The target was the reverse transcriptase/retrotransposon-derived protein RNase H-like domain-containing protein of Rhizoctonia solani.

Target sequence: MDQKKIEAVTSWPTPKTVKQVQAFLGFVNYLRRFIPNFSSVARPLHNLTRKETTWSWGNLEEAAFQELKVLVTKLPVLIHSNPGLPYYLETDASGVAMGAILSQQGSDNQLHPIAYMSKLFSGAEGNYNTHNKELLAIIKALEEWRIFLEATDKPSRCLQTTAT

Starting nanobody, numbered sequentially along its chain: EVQLVESGGGLVQPGGSLRLSCTASGMTFSNYLMGWYRQAPGNQRELAATIHSSGIAIYADSVKGRFTISRDKNTVYLQMNSLKPEDTAVYYCHLFEKSGDSPPRDYWGQGTQVTVSS

This is the structural model for those sequences.
């Protein structure tokens, strides 16, 4: 990670307006693929940016702001992708959000993350049953990382099973 | 409209093999999961194996190493080896697709019986 970008986030003043929240979210959005559960953690701040929402900075918004700052300082060391190696995909779905991890096996034979994604379920998606949410998470993750998965010249990929 | 046509079920002794196939017609989408769910009497329907349109396969833990799913265009195949009595179930071909902003859609075959009995 760029250390200057991490320091900018940790020193970021508490937002007092919608524009200031949008600026913070725009900056940390650059890092969202490295932050597990970003959408769930950021939800109280995203809600403030909706047109119909009245500005209110309470305990939920302050906790989300501080947690995002902490998560940026604790980002795991991510390896660069190697298209010569198989990719491993892990997905998870909850009632409100999906998450995914794209990994490759390192020289230590352990999986090392390349990227994370997180998305809130929207509209009718929130009402899907658990099974359909898990399948939707898989499809969304494969669509998000299509460039990685299509660029490899290896014929086989290993995926961790996430469906029940 | 999408139609799923399955074949390949039957009766087999433990340790035997079967190969299921399912062909989808009328597909107009390119981002989907296609494979099999199974349902034994008195149980809930459960995933056995599914394959994404990119070729990435997903298996239930209970079938890993014994079942192999593959695809050729709009047909998927499930090679079932080392069959056990607990694999006895109705196997339903399943297609799950998500296109753009549209809601996802499920399609189901009529099911084919697989019976593993000595």
């Amino acid at each position: 990670m760029d250390q200057k970008k991490i320091e900018a986030v940790t020193s970021w003043p508490t937002p007092k307006t919608v524009k200031q929240v949008q600026a913070f979210l725009g900056f940390v959005n650059y890092l969202r693929r490295f932050i597990p559960n970003f959408s769930s953690v950021a939800r109280p701040l995203h809600n403030l940016t909706r047109k119909e929402t009245t500005w209110s900075w309470g305990n939920l918004e302050e906790a989300a702001f501080q947690e995002l700052k902490v998560l940026v300082t604790k980002l795991p060391v991510l390896i660069h992708s190697n298209p010569g190696l198989p990719y491993y995909l892990e997905t998870d779905a909850s009632g409100v959000a999906m998450g995914a991890i794209l990994s490759q096996q390192g020289s230590d034979n352990q999986l090392h993350p390349i990227a994370y994604m997180s998305k809130l379920f929207s509209g009718a998606e929130g009402n899907y049953n658990t099974h359909n949410k898990e399948l939707l998470a898989i499809i969304k993750a494969l669509e998000e990382w299509r460039i990685f998965l299509e660029a490899t010249d290896k014929p086989s990929r290993c995926l961790q099973t996430t469906a029940t | 409209e999408v139609q799923l046509v399955e074949s390949g079920g039957g009766l087999v002794q433990p340790g035997g093999s079967l190969r299921l196939s399912c062909t989808a017609s009328g597909m107009t989408f390119s981002n989907y999961l296609m494979g099999w769910y199974r349902q034994a009497p008195g149980n809930q329907r459960e995933l056995a194996a599914t394959i994404h349109s990119s070729g990435i396969a997903i298996y239930a833990d209970s079938v890993k190493g014994r079942f192999t799913i593959s695809r050729d265009k709009n047909t998927v195949y499930l090679q079932m080896n080392s069959l056990k009595p607990e694999d006895t179930a109705v196997y339903y071909c399943h297609l799950f697709e998500k296109s753009g902003d549209s809601p996802p859609r499920d399609y189901w075959g009529q099911g084919t019986q697989v019976t593993v009995s000595s």

All structures and changes in binding were computed predictions, and none was checked by experiment.

The first trial put valine in place of the binder's Ile56, in CDR2. In silico, affinity improved over the starting design. The shorter side chain kept target Leu142 and Arg157, left Leu149 and Leu159, and reached Ser156. Binder Ala57 gained a backbone hydrogen bond with target Cys158, against which binder Ile58 now rested, suggesting that less bulk let CDR2 settle against this strand. The variant became the template, the design on which further swaps were made.

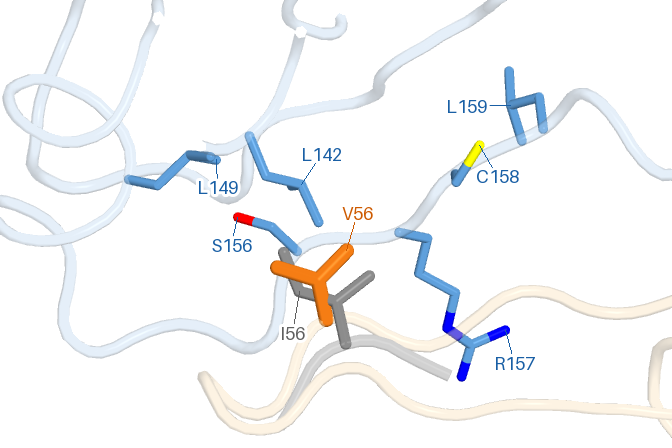
Valine (orange) in place of Ile56 (gray), with target residues including Leu142, Ser156 and Arg157 in blue. Each close-up shows one of several predicted models, with close polar atoms joined by dashes; the discussion ignores those that don't recur across predictions.

Threonine in place of the template's Pro104, in CDR3, produced no net change in predicted binding. It stayed against target Tyr128 and added a backbone hydrogen bond there. Target His131 meanwhile traded a hydrogen bond with binder Asp106 for one with binder Tyr37, so gains and losses may have balanced. Proline stayed.

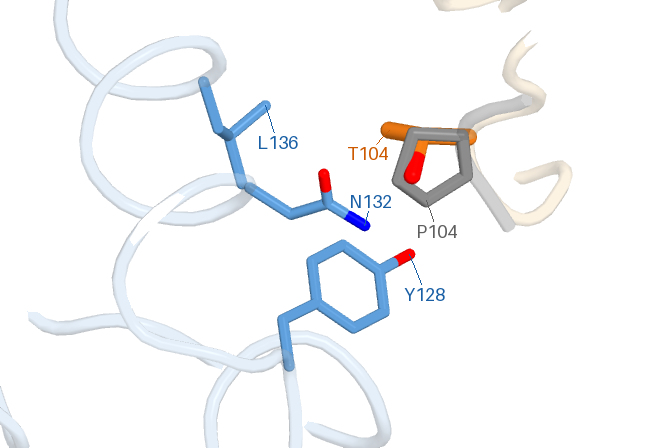
Threonine in place of Pro104, near target Tyr128 and Asn132.

With valine in place of Pro104, the modelled grip was no tighter or looser than before. Valine made the same backbone bond to target Tyr128, and binder Asp106 again lost its bond. Threonine's hydroxyl had apparently mattered little. The template stood.

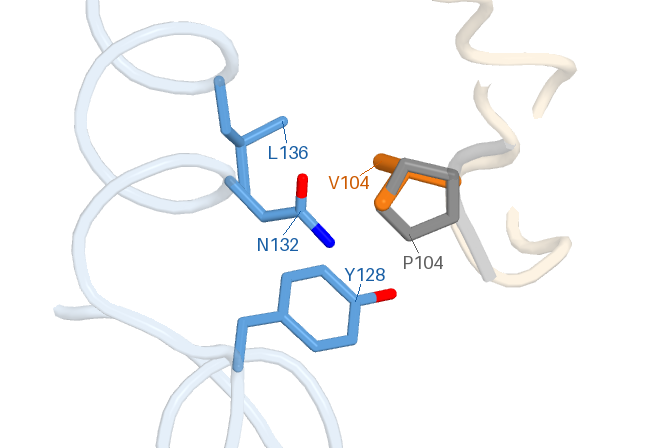
Valine in place of Pro104, near target Tyr128 and Asn132.

Phenylalanine in place of Tyr59, in CDR2, made predicted binding no different. Either ring lay against target Arg157, suggesting that the hydroxyl was dispensable. The swap was not kept.

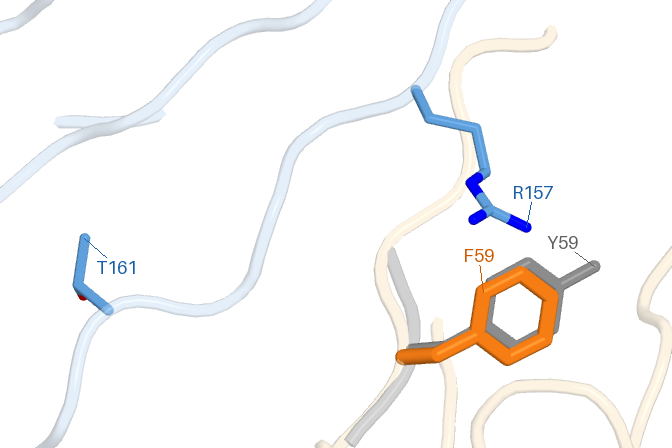
Phenylalanine in place of Tyr59, near target Arg157 and Thr161.

With isoleucine in place of His94, in CDR3, computed affinity was on par with the template. Both side chains only grazed the target. Binder Tyr37 and Tyr59 gained hydrogen bonds to target Glu134 and Cys158, respectively, while binder Val56 left target Arg157. The added bonds brought no evident benefit, and histidine stayed.

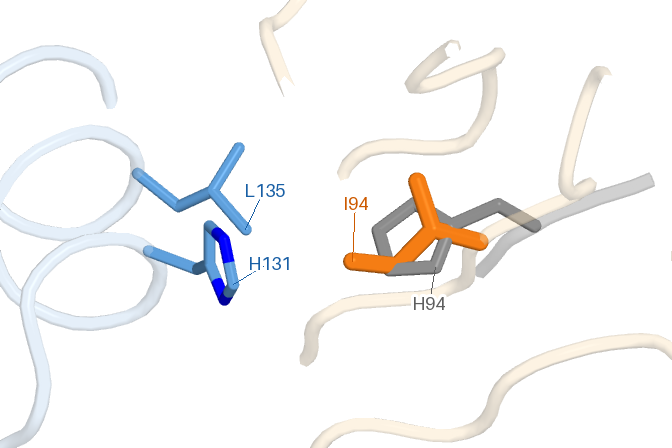
Isoleucine in place of His94, near target His131 and Leu135.

Introduced into the template's CDR3, tryptophan in place of Phe96 produced a gain in predicted binding. The indole still covered target Leu135, Leu136 and Ile139 and added a hydrogen bond to Asn132. A broad ring with one donor probably suited this hydrophobic helix face and its polar edge, outweighing losses that included binder Asn31's bond to target Glu143. This variant became the template.

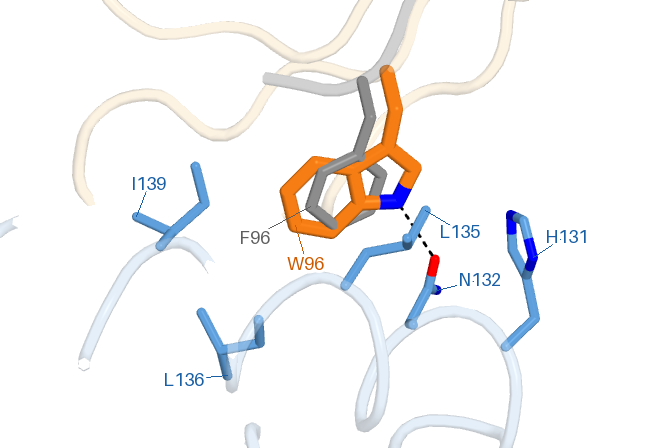
Tryptophan in place of Phe96, near target Asn132, Leu135, Leu136 and Ile139.

The next trial combined lysine in place of Asn31 and glutamate in place of Leu33, both in CDR1, with threonine in place of both His52 in CDR2 and Ser102 in CDR3. The predicted grip was far looser. No reliable binding arrangement emerged. Binder Leu33 had covered target Leu135 and Ile139, and binder His52 had met target Leu142, so charge or lost bulk on this oily surface may have hurt, though no swap was isolated. All were discarded.

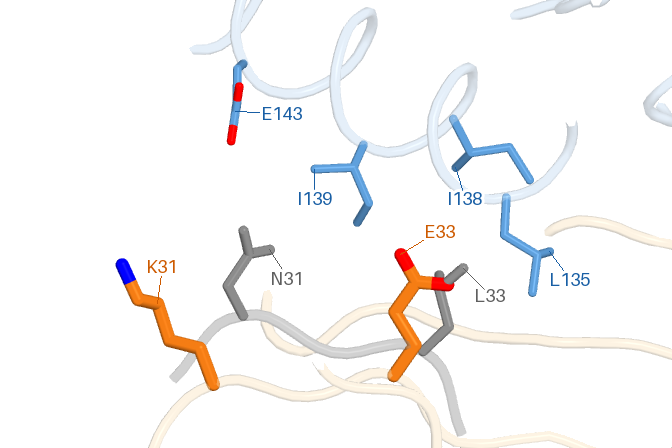
Glutamate in place of Leu33 and lysine in place of Asn31, overlaid on the template's pose near target Leu135, Ile139 and Glu143.

Tyrosine in place of Trp96 made predicted binding much weaker. It bonded to the backbone of target Asn132 and kept Leu135 and Ile139 but lost Leu136, which binder Lys98 picked up. An aromatic ring with a donor was seemingly insufficient without the indole's shape. Tryptophan stayed.

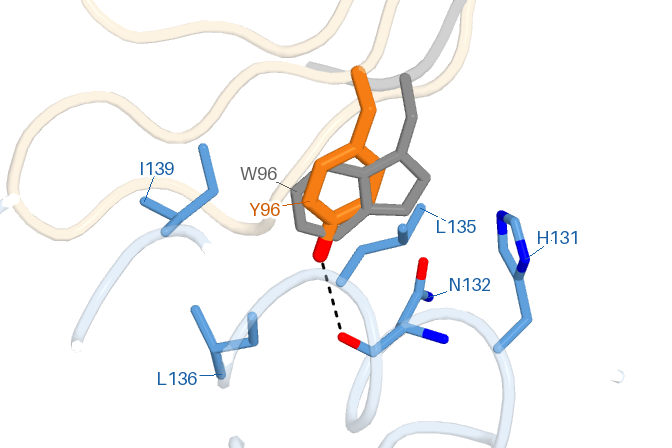
Tyrosine in place of Trp96, near target Asn132, Leu135 and Leu136.

Threonine in place of Pro104 was tried again, now alongside Trp96. In silico, affinity declined sharply. Threonine preserved the contacts with target Tyr128 and Asn132 and even hydrogen-bonded to the latter, so the contacts did not explain the drop. A swap neutral in one template had become costly in another, and proline remained.

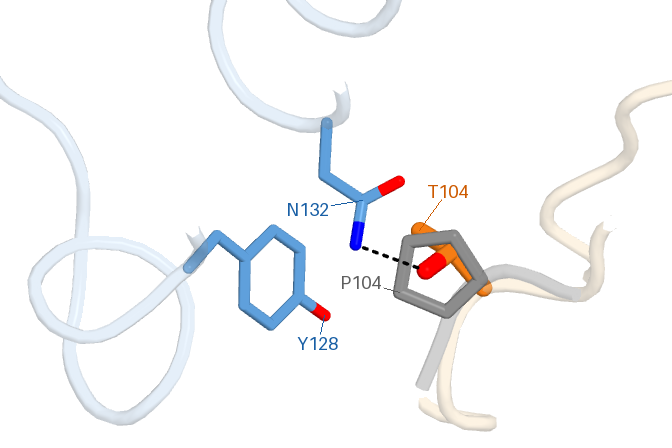
Threonine in place of Pro104, beside target Tyr128 and Asn132.

Glutamate in place of Asp106, in CDR3, produced no net change in computed binding. Both carboxylates hydrogen-bonded to target His131, so the extra length seemed tolerable. The template was unchanged.

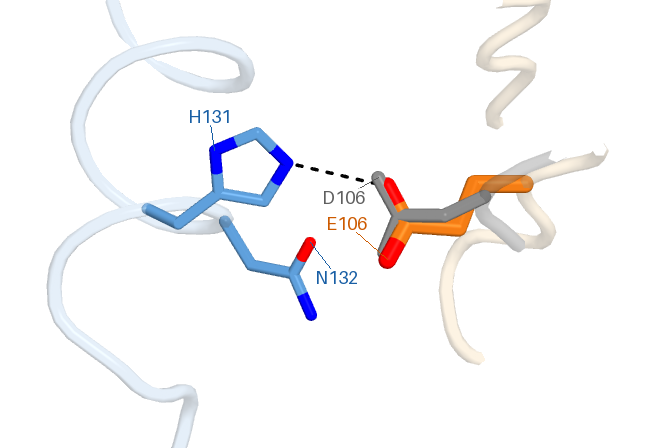
Glutamate in place of Asp106, near target His131 and Asn132.

With isoleucine in place of Asn31, tryptophan in place of His52, glutamine in place of Trp96 and histidine in place of Asp106, the modelled grip was far looser. The binder could not be placed with confidence. Removing both the indole and the carboxylate from the target helix was a plausible cause, as was crowding at target Leu142. None of the swaps was kept.

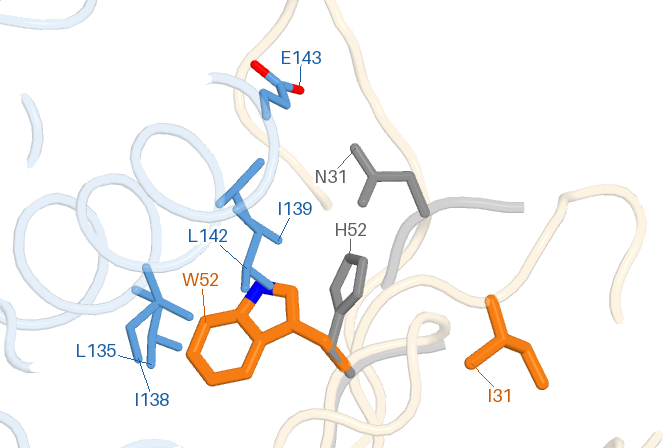
Tryptophan in place of His52 and isoleucine in place of Asn31, overlaid on the template's pose near target Ile139, Leu142 and Glu143.

Threonine in place of Ser102, alone, made predicted binding no different. Either residue merely brushed target Tyr128, leaving an added methyl little to do. Serine stayed.

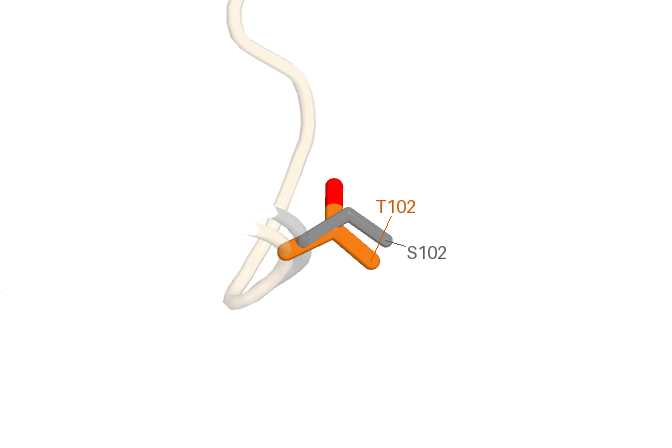
Threonine in place of Ser102, with no target residue near enough to draw.

With leucine in place of Asp106, computed affinity declined. The hydrogen bond to target His131 gave way to glancing contacts, despite new packing by binder Leu33 and Tyr37. Since glutamate had been tolerated, this position appeared to prefer a polar partner for the histidine. Aspartate was retained.

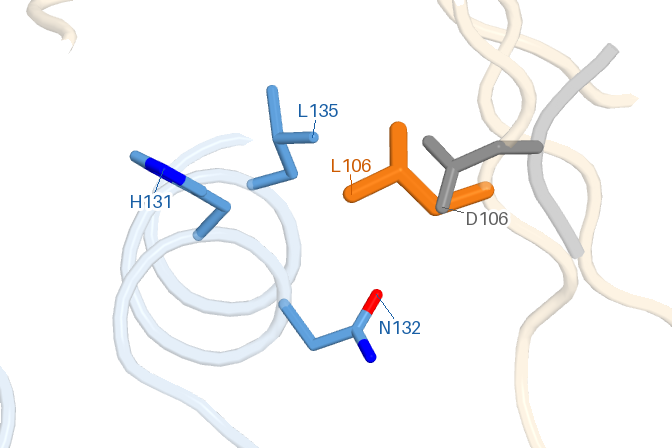
Leucine in place of Asp106, near target His131, Asn132 and Leu135.

Methionine in place of Ala57, in CDR2, produced no net change in predicted binding. It kept the backbone bond with target Cys158, added another with Ser156 and leaned on Arg157. Why these additions brought no gain was unclear, and alanine stayed.

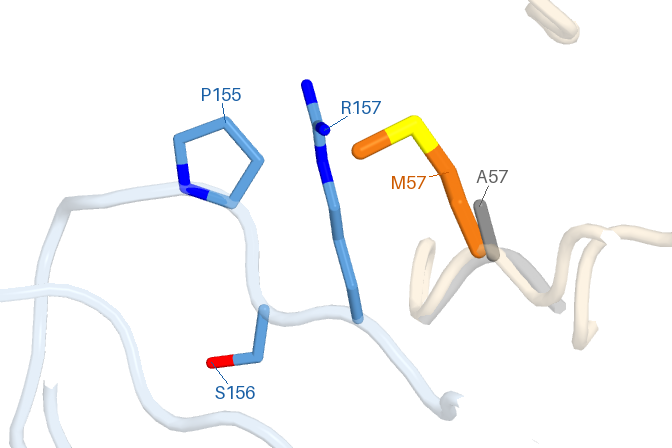
Methionine in place of Ala57, near target Ser156 and Arg157.

Another trial put tyrosine in place of Val56, isoleucine in place of Tyr59, phenylalanine in place of Trp96 and valine in place of Pro104. The predicted grip was looser. The binder shifted, and its Tyr56 reached target Leu89 and Leu159, but the hydrogen bonds from binder positions 96 and 106 to target Asn132 and His131 disappeared. Losses on the helix may have outweighed gains on the strands. The template stood.

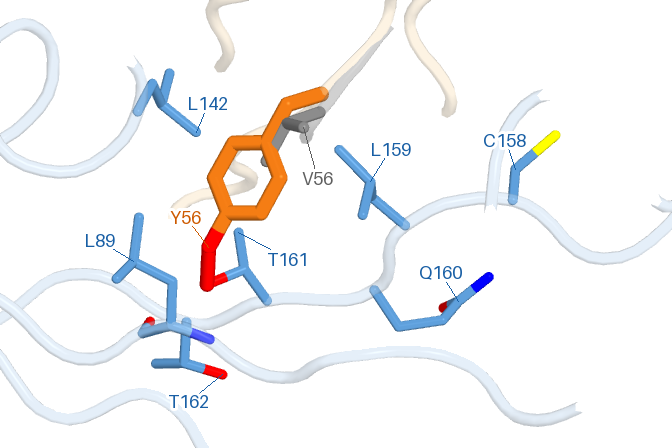
Tyrosine in place of Val56, near target Leu89, Leu142 and Leu159.

Together, isoleucine in place of Val56, leucine in place of Ile58, alanine in place of Tyr59 and tyrosine in place of Lys98 made predicted binding stronger. Binder Leu58 left target Ile138 and Cys158 for Leu142, while binder position 56 moved from that leucine to target Leu149 and Glu150. Binder Ala59 remained peripheral. In CDR3, Tyr98 covered target Leu136 and Ile139, whereas lysine had rested on target Tyr128. Better hydrophobic coverage was a likely reason, though no single swap could be credited. This variant became the template.

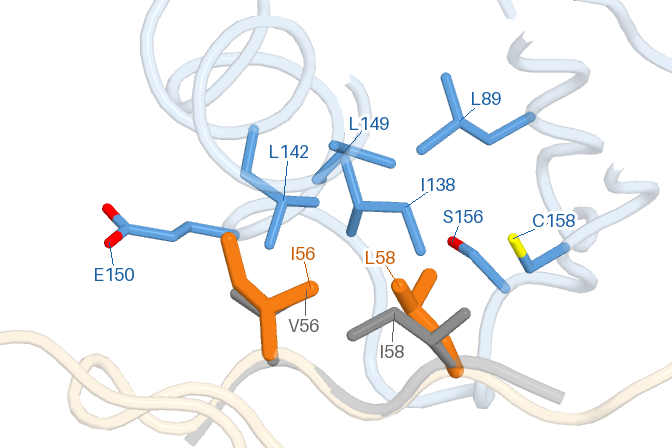
Leucine in place of Ile58 and isoleucine in place of Val56, with the old binder overlaid on the new pose near target Leu142, Leu149 and Glu150.

With isoleucine in place of Leu58, tyrosine in place of both Ala59 and Pro104, and arginine in place of Trp96, affinity in silico fell steeply. The binder adopted a different pose. Its Arg96 still bonded to target Asn132 but no longer covered Leu135, Leu136 or Ile139. The bond probably could not substitute for that packing, although the other swaps may have contributed. The set was dropped.

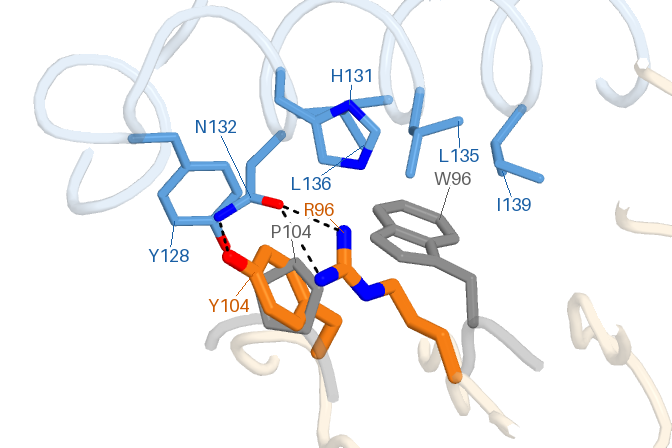
Arginine in place of Trp96 and tyrosine in place of Pro104, near target Tyr128, Asn132 and Leu136.

Introduced together, aspartate in place of Asn31, tyrosine in place of Ala59, phenylalanine in place of Trp96 and glutamate in place of Ser102 produced a loss in predicted binding. Binder Asp31 brought negative charge near target Glu143, and binder Phe96 lacked the bond to target Asn132 and the contact with Leu136. Either could have outweighed binder Tyr59's new backbone bond with target Cys158. The template was retained.

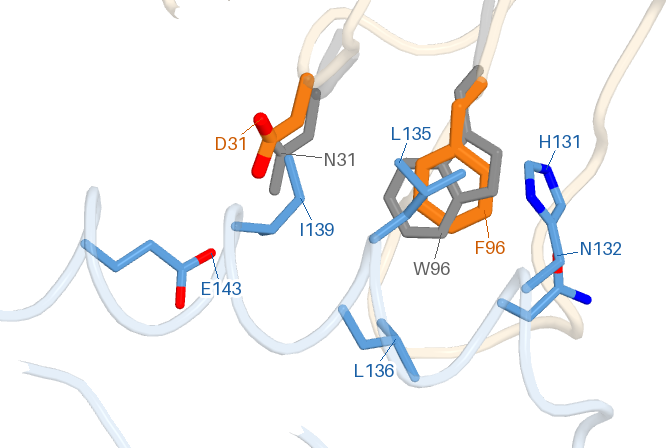
Phenylalanine in place of Trp96 and aspartate in place of Asn31, near target Asn132, Leu136 and Glu143.

That template was the best design overall. It differed from the start by Leu58, Ala59, Trp96 and Tyr98, position 56 having returned to isoleucine. Its predicted binding was far better than the starting design's, with moderate confidence in the modelled interface.

Final sequence: EVQLVESGGGLVQPGGSLRLSCTASGMTFSNYLMGWYRQAPGNQRELAATIHSSGIALAADSVKGRFTISRDKNTVYLQMNSLKPEDTAVYYCHLWEYSGDSPPRDYWGQGTQVTVSS

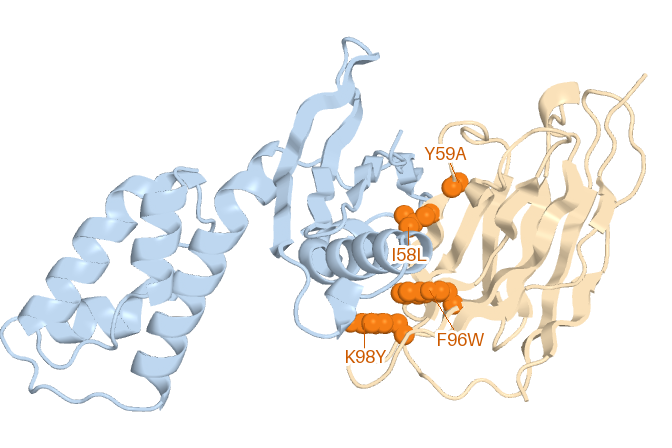
The final complex, with the target pale blue, the binder pale orange and side chains differing from the start as orange spheres.

The predictions favored a binder that covered the target's hydrophobic helix face from Leu135 to Leu142. Tryptophan at binder position 96 had the clearest support, combining broad packing with a hydrogen bond to target Asn132. Around it, the binder's aliphatic Leu33 and Leu58 and the rings of His52 and Tyr98 completed the cover, though none was tested alone. Binder position 56 suited a branched hydrophobic residue, valine or isoleucine according to its neighbors. At the polar end, the models favored keeping binder Pro104 against target Tyr128 and Asn132, and an acidic residue at binder position 106 to bond with target His131, which framework Tyr37 and Trp108 also touched. They disfavored replacing the indole at 96 or putting leucine at 106 and, less certainly, placing acidic residues at binder positions 31 and 33, opposite the target's Glu143 and hydrophobic patch.